User: How can an antibody grip a site where greasy strand side chains lie among polar groups and loop lysines? The target is a sequence from Bacillaceae preprotein translocase subunit SecA.

Target: MYLVHFFENKIELLNQLLGSVPAVGEMITVKGRKGKVTDVNQIDDKHVHVQITVEKVVVKNKLTAADLAKKKKR

Starting Fv: VH: EVKLVESGGGVVQPGGSRKLSCAASGFTSSDQLDAWVRQAPGKGPEWVTFIIVDLNFNYYADTVTGRFTISRENAKNTLHLEMSSLRSEDTAMYYCTRIEFTSSLTPPKHVWGAGTTVTVSS VL: DIVLTQSPASLAVSLGQRATISCRASESVVILGTDNYQWFQQKPGQPPRLLIHGTSNLASGVPARFSGSGSGTDFSLNIHPVEEDDFAMYFCQQYILSMSTFGGGTKLEIK

Here is the predicted structure of the unmutated complex.
Amino acid sequence: MYLVHFFENKIELLNQLLGSVPAVGEMITVKGRKGKVTDVNQIDDKHVHVQITVEKVVVKNKLTAADLAKKKKR
Amino acid sequence: EVKLVESGGGVVQPGGSRKLSCAASGFTSSDQLDAWVRQAPGKGPEWVTFIIVDLNFNYYADTVTGRFTISRENAKNTLHLEMSSLRSEDTAMYYCTRIEFTSSLTPPKHVWGAGTTVTVSS
Amino acid sequence: DIVLTQSPASLAVSLGQRATISCRASESVVILGTDNYQWFQQKPGQPPRLLIHGTSNLASGVPARFSGSGSGTDFSLNIHPVEEDDFAMYFCQQYILSMSTFGGGTKLEIK
Repeated sequence: MYLVHFFENKIELLNQLLGSVPAVGEMITVKGRKGKVTDVNQIDDKHVHVQITVEKVVVKNKLTAADLAKKKKR
Repeated sequence: EVKLVESGGGVVQPGGSRKLSCAASGFTSSDQLDAWVRQAPGKGPEWVTFIIVDLNFNYYADTVTGRFTISRENAKNTLHLEMSSLRSEDTAMYYCTRIEFTSSLTPPKHVWGAGTTVTVSS
Repeated sequence: DIVLTQSPASLAVSLGQRATISCRASESVVILGTDNYQWFQQKPGQPPRLLIHGTSNLASGVPARFSGSGSGTDFSLNIHPVEEDDFAMYFCQQYILSMSTFGGGTKLEIK
């Protein structure tokens, strides 16, 4: 099992336990935005950091990046 | 067959403290997530906190951050929840849960204790 | 956080009929093709029991009259035929470690 952290740039969007390390090109959806894995950095044998590039959304305000950086429930 | 037995519940005054414990028996070793889940009367369950010791990873819900502390005594196979600055909103049944992960594609085994009640009342 | 809205809050069903319980998420999260939704049954005085994991997979020991379906933001638990043992509370859960939440519950009653 791997603890996988998903990032858009420097902002962590979510984390999950996965049975395998994600591959570049695999898809993820967060807040209705479709994203693609662009980089996989295995920190150690159990921890993985994954970068994603998310499809652009026609929104005047990109609050989602800042809001998604919060990992705790409110 | 894993069994989880909670203890330490009871009535406590607002602002008070209480420590819950969960003794586990019959478990297999290695990858597991241990958690406290609470359920207020008539409400859905809420993940309060969990620990994955092998990954050095802890989580706390915003509603309890800074007031609750999860820990595990591996030698005794015992999970603890230290609660402080208790509020009426913390009144609930508290369940100890364990998710055991295997190397196979078999679904993770999810085990719940019977629960222990914490009532915060003046 | 993801808000899960279950409907209805209470459902009365005759034995042998079909019960359908809905769970709607405030936003979609899909990780590597998986929605990561679970369904639980809870009887009075007991902890929740896992029925469905991975949106549509039966948990061990759960009868085939239970089924789960859905994608994106709309998910359902179906019970057919409803039996006497099925009258309980039902909860959906979105299972992402950093944002896992439960629905408010649906009570299934005898009509």

Model: It must cover nonpolar surface while finding partners for the polar groups it buries. None of these binders has been made or assayed; all structures and outcomes are predictions. Numbering runs sequentially along each chain. Binder residues are marked heavy or light, and the rest are the target's.

User: What does light L97V do?

Model: Predicted binding is weaker. Light Leu97 in CDR-L3 rests against target Gln16 and Leu17, and the valine candidate has no reliable pose. Shorter reach may be responsible.

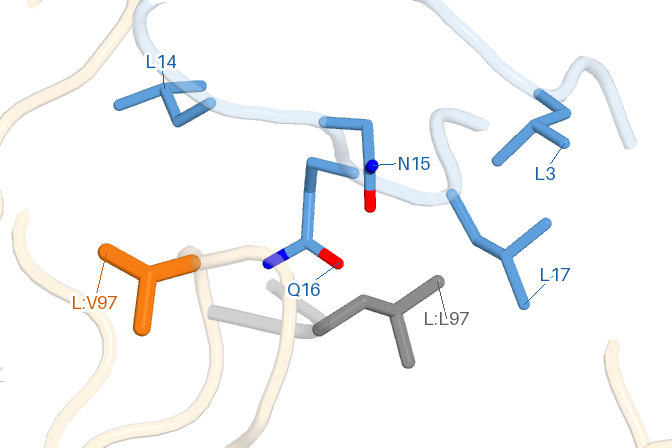
Light L97V near target Leu3, Gln16 and Leu17, with the old side chain gray, the new one orange and target residues blue. Only one of the repeated predictions is pictured each time, with dashes for its possible hydrogen bonds; some don't hold up in repeat predictions, and the text doesn't count them.

User: And heavy S103D?

Model: Predicted binding is essentially unchanged. Neither residue at this CDR-H3 position steadily touches the target, and the starting design remains the current lead.

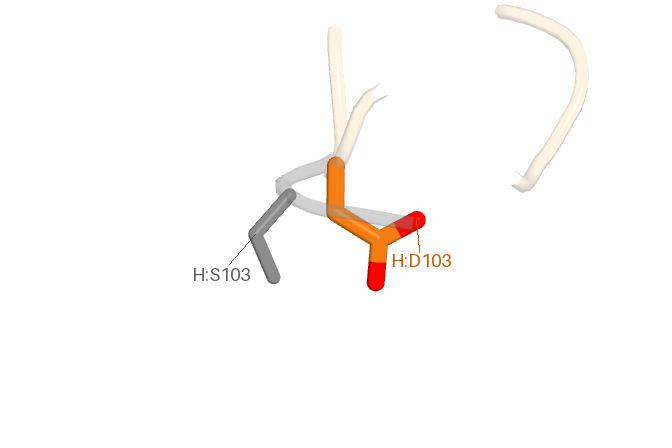
Heavy S103D, with no target residue close enough to draw.

User: What about heavy F101Y + light V30E + light L97V?

Model: Predicted binding is stronger, making this the current lead. In CDR-L1, light Val30 made a backbone hydrogen bond with target Thr29; light Glu30 bonds to Thr29 and the backbone of Lys31 and Gly32. Heavy Tyr101 keeps the contacts with Met1 and Leu17, while light Val97 adds Leu3. The pose shifts, and light Glu27 forms a salt bridge with Lys31. The polar network plausibly helps, but no single change can take the credit.

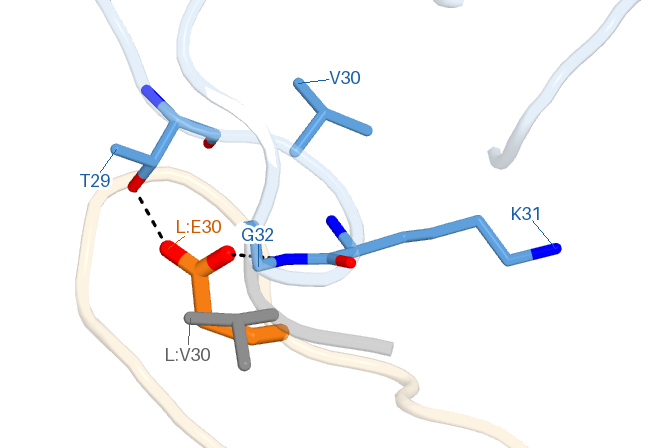
Light V30E beside target Thr29, Val30, Lys31 and Gly32.

User: How does heavy I52F fare?

Model: Predicted binding is about the same, so the change is dropped. Heavy Ile52 in CDR-H2 grazes target Leu3. Phenylalanine reaches Leu17, but heavy Leu55 loses Leu3, perhaps an even trade.

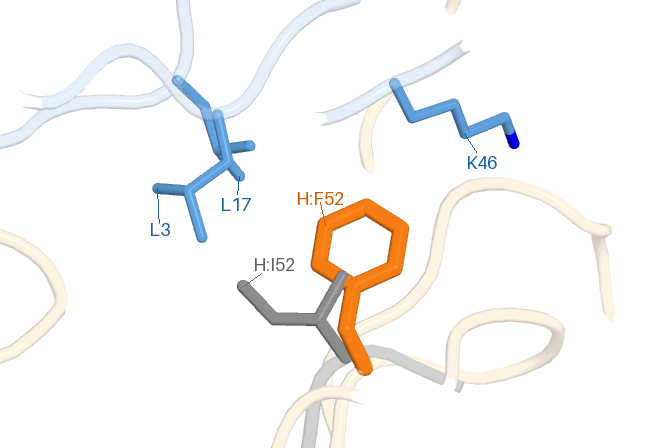
Heavy I52F with target Leu3, Leu17 and Lys46.

User: And light S28D + V29M + E30G?

Model: This candidate has weaker predicted binding. Light Asp28 gains a bond to target Gly32 and light Met29 meets Lys31, but light Gly30 keeps only the backbone bond with Lys31. Losing glutamate's other contacts may outweigh those gains.

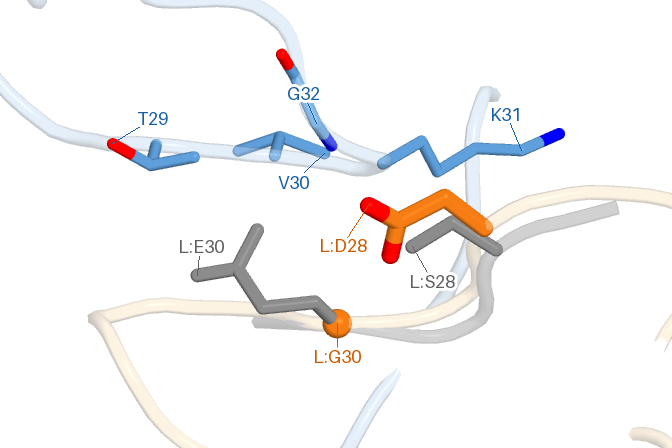
Light E30G + S28D near target Thr29, Lys31 and Gly32.

User: What happens with light G33Y?

Model: Predicted binding is far weaker, with no dependable pose. The backbone of light Gly33 bonds to target Thr29. A bulky ring may crowd this spot or disfavor a loop shape that glycine allows.

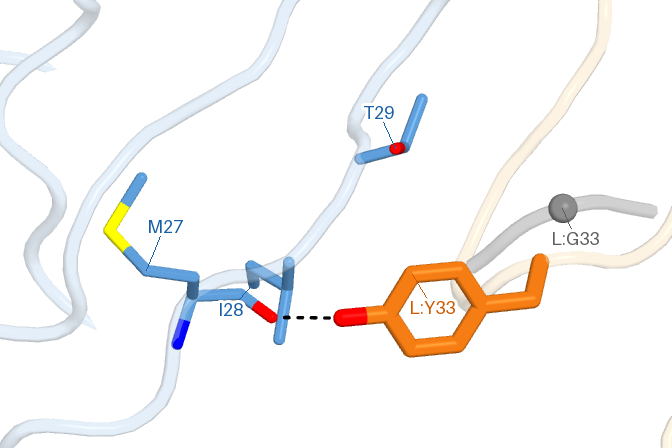
Light G33Y beside target Met27, Ile28 and Thr29.

User: What about heavy F57Y + heavy Y101F + light E30K?

Model: Binding is predicted to be weaker. Heavy Tyr57 trades target His5 for a bond to Asn15, and heavy Phe101 keeps the same partners. Light Lys30 has only a backbone bond with Thr29 in place of glutamate's network. The pose shifts and light Glu27 loses its salt bridge, suggesting that positive charge is unwelcome near Lys31, though the changes are not separated.

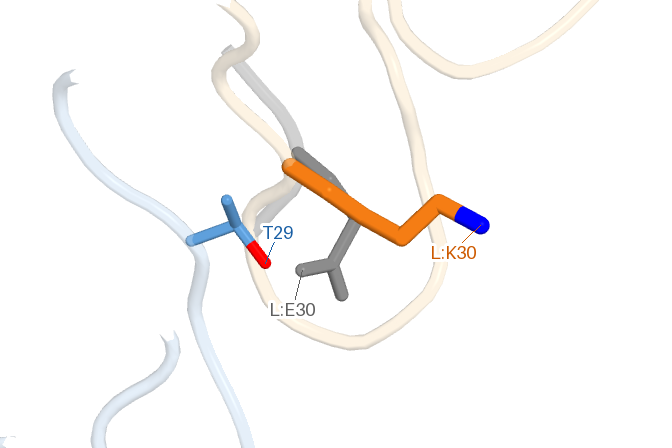
Light E30K beside target Thr29.

User: And heavy D31W + heavy I52M + light V97Q?

Model: Predicted binding is much weaker, and the pose is uncertain. Heavy Asp31 in CDR-H1 paired with target Lys46, heavy Ile52 brushed Leu3, and light Val97 lay against Leu3, Gln16 and Leu17. Removing a salt bridge and putting an amide among leucines could both hurt.

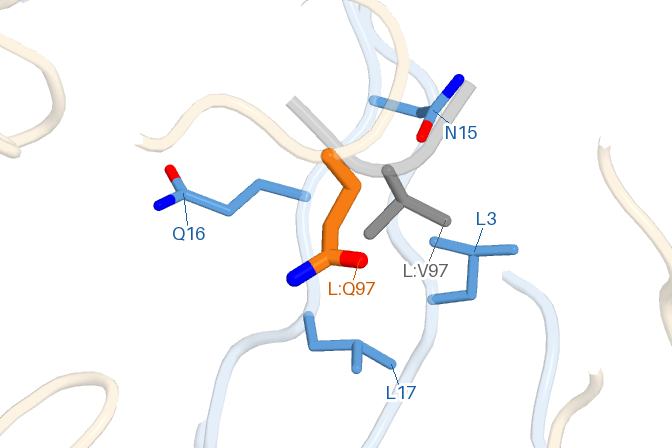
Light V97Q with target Leu3, Asn15, Gln16 and Leu17.

User: What does heavy N58T do?

Model: Predicted binding holds level, and the current lead stays. Neither side chain at this CDR-H2 position makes lasting contact with the target.

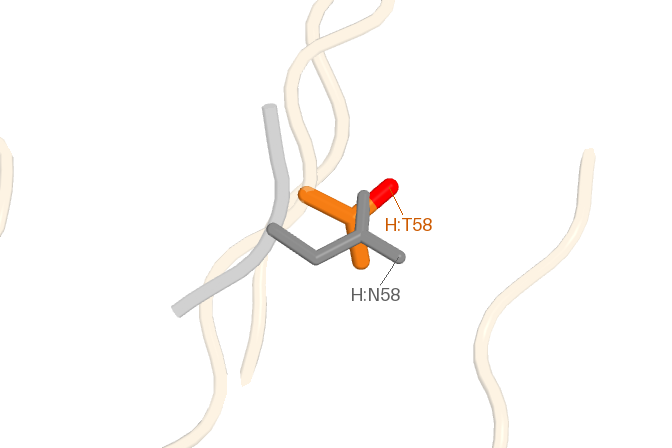
Heavy N58T, with no target residue within drawing range.

User: How does light I31L fare?

Model: It gives stronger predicted binding and is carried forward. Light Ile31 touched target Phe6, Leu14 and Gln16; leucine keeps these and adds Val30. Branching farther from the backbone seems to suit this largely nonpolar patch.

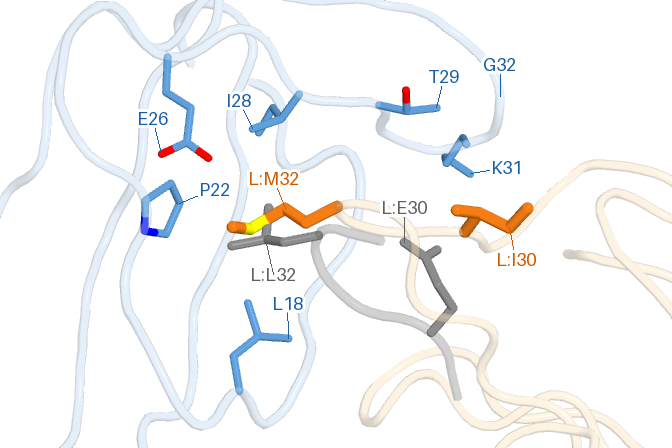
Light L32M + E30I near target Pro22, Ile28, Thr29 and Lys31.

User: And light E30I + L32M + I96Q?

Model: Predicted binding is far weaker, with no settled pose. This candidate precedes light I31L and is compared with the lead that still has light Ile31. Light Glu30 bonded around target Thr29 and Lys31, light Leu32 covered Pro22 and Ile28, and light Ile96 met Leu14 and Asn15. Lost hydrogen bonds and disturbed packing may both contribute. These changes are dropped, and the light I31L design serves as the current lead from here.

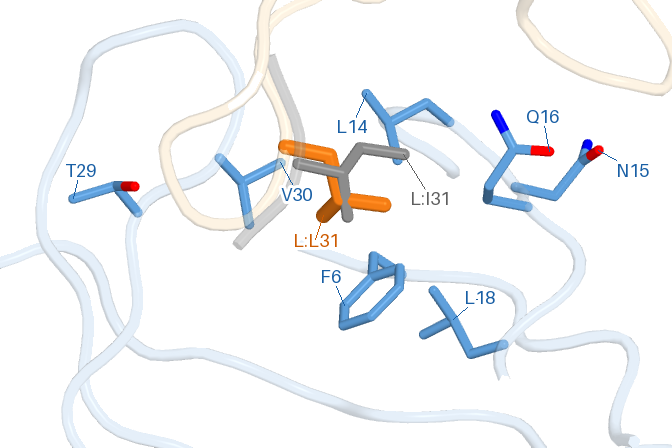
Light I31L among target Phe6, Leu14, Gln16 and Val30.

User: What about heavy L55V + heavy N56T + light M99N?

Model: Predicted binding barely moves, so none is kept. Heavy Val55 retains target Leu3 and Lys46 and adds His47. Heavy position 56 only skims the surface either way, and light position 99 has no steady partner.

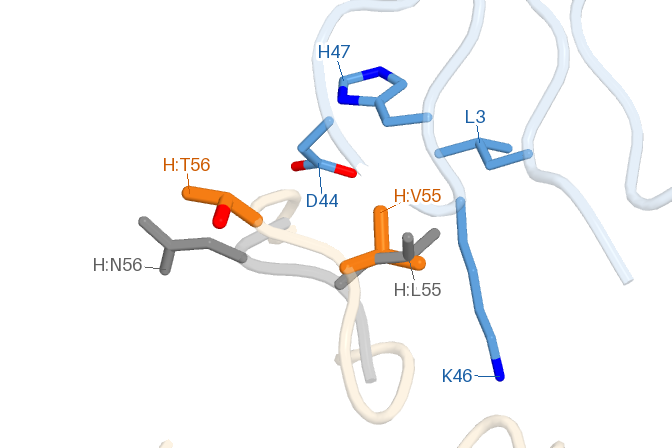
Heavy L55V + N56T near target Leu3, Asp44, Lys46 and His47.

User: And light T34I?

Model: Predicted binding is similar, and the current lead stands. Neither residue at this CDR-L1 position consistently reaches the target.

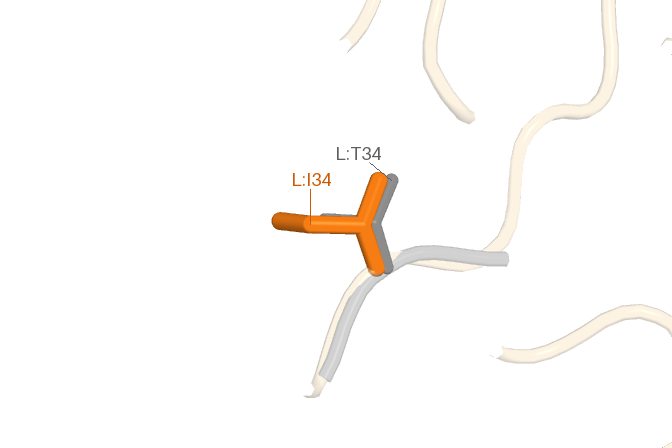
Light T34I, with no target residue near enough to show.

User: What happens with light I96F?

Model: Predicted binding is stronger, and this becomes the current lead. Light Ile96 touched target Leu14 and Asn15, whereas the ring touches only Leu14. Elsewhere, light Asn36 gains a bond to Gln16, light Met99 meets Leu14 and light Leu32 meets Pro22, so the benefit may come from reseating the neighboring loops.

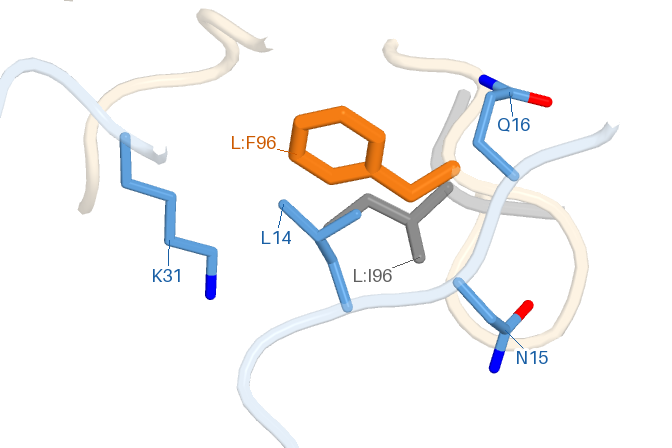
Light I96F with target Leu14, Asn15, Gln16 and Lys31.

User: What does light E27W do?

Model: It makes predicted binding weaker. Light Glu27 formed a salt bridge with target Lys31, while tryptophan finds no stable partner. The lost charge pair is the likely cost.

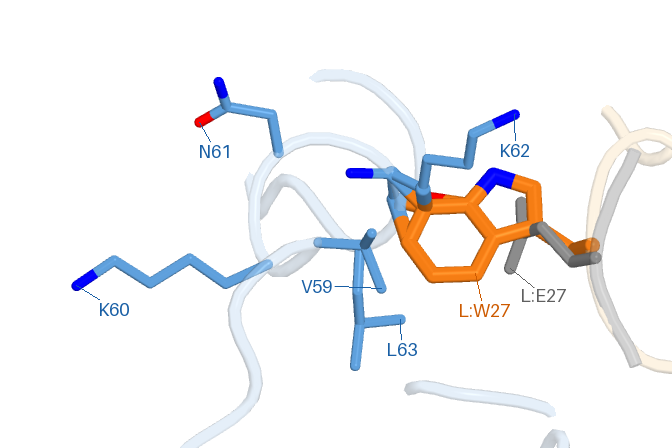
Light E27W with target Val59, Lys60, Asn61, Lys62 and Leu63.

User: And light Y95R?

Model: Predicted binding is far weaker. Both residues bond to target Gln16 through their backbone, so the local contacts do not explain it. Heavy Asp31 loses its salt bridge with Lys46 and light Leu31 loses Leu18, hinting at a wider disturbance.

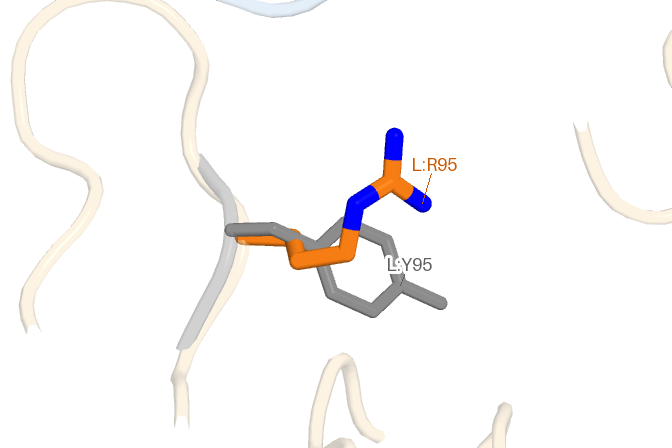
Light Y95R, with no target residue close enough to draw.

User: How about heavy L55Q + light S28E + light L31F?

Model: Much weaker binding is predicted. Heavy Gln55 loses leucine's contact with target Leu3, and heavy Phe57 loses Leu3 too. Light Glu28 adds a bond to Gly32, and light Phe31 keeps leucine's partners. Uncovering Leu3 or crowding by the ring could be responsible.

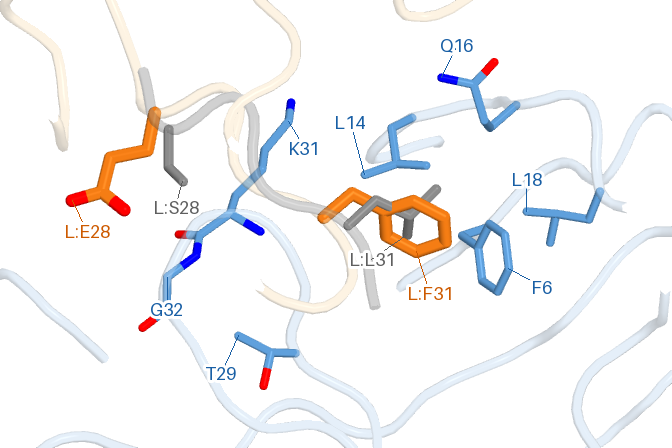
Light L31F + S28E near target Phe6, Leu14, Lys31 and Gly32.

User: What happens with light L31I?

Model: Predicted binding is far weaker. Isoleucine keeps target Phe6 and Leu14 but loses Gln16, Leu18 and Val30, while light Glu30 and light Gly33 lose their bonds to Thr29. Side-chain shape here appears to position the surrounding loop.

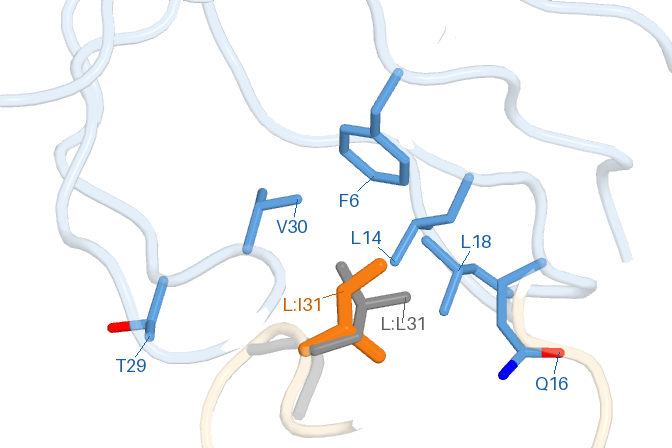
Light L31I among target Phe6, Leu14, Gln16, Leu18, Thr29 and Val30.

User: Which design comes out best?

Model: The one carrying heavy F101Y and light V30E + I31L + I96F + L97V. Its predicted binding is far stronger than the starting design's, and its interface is modelled with confidence.

Final Fv: VH: EVKLVESGGGVVQPGGSRKLSCAASGFTSSDQLDAWVRQAPGKGPEWVTFIIVDLNFNYYADTVTGRFTISRENAKNTLHLEMSSLRSEDTAMYYCTRIEYTSSLTPPKHVWGAGTTVTVSS VL: DIVLTQSPASLAVSLGQRATISCRASESVELLGTDNYQWFQQKPGQPPRLLIHGTSNLASGVPARFSGSGSGTDFSLNIHPVEEDDFAMYFCQQYFVSMSTFGGGTKLEIK

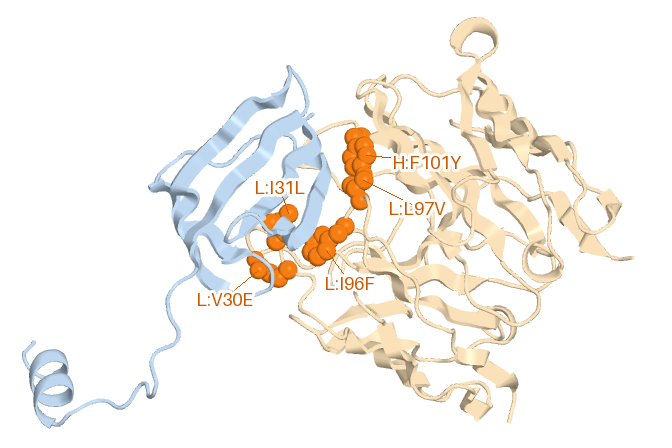
The whole final complex, with the target pale blue, the binder pale orange and side chains that differ from the start as orange spheres.

User: What does this target want from a binder?

Model: The predictions favor well-fitted nonpolar side chains on the strands: light Leu31 against target Phe6, Leu14, Leu18 and Val30, and light Phe96 against Leu14. Light Val97, heavy Leu55, heavy Phe57 and heavy Tyr101 cover the area around Leu3 and Leu17, although that valine, introduced alone, weakens predicted binding.

They also favor acidic residues along the loops: light Glu27 facing Lys31, light Glu30 bonding around Thr29 to Gly32, and heavy Asp31 facing Lys46. Only light Glu27 is examined by a change made alone.

The predictions argue against isoleucine at light 31, bulk at light 33, arginine in place of light Tyr95 and, less certainly, polar replacements for the nonpolar contacts. Changes at positions that do not reach the target offer little.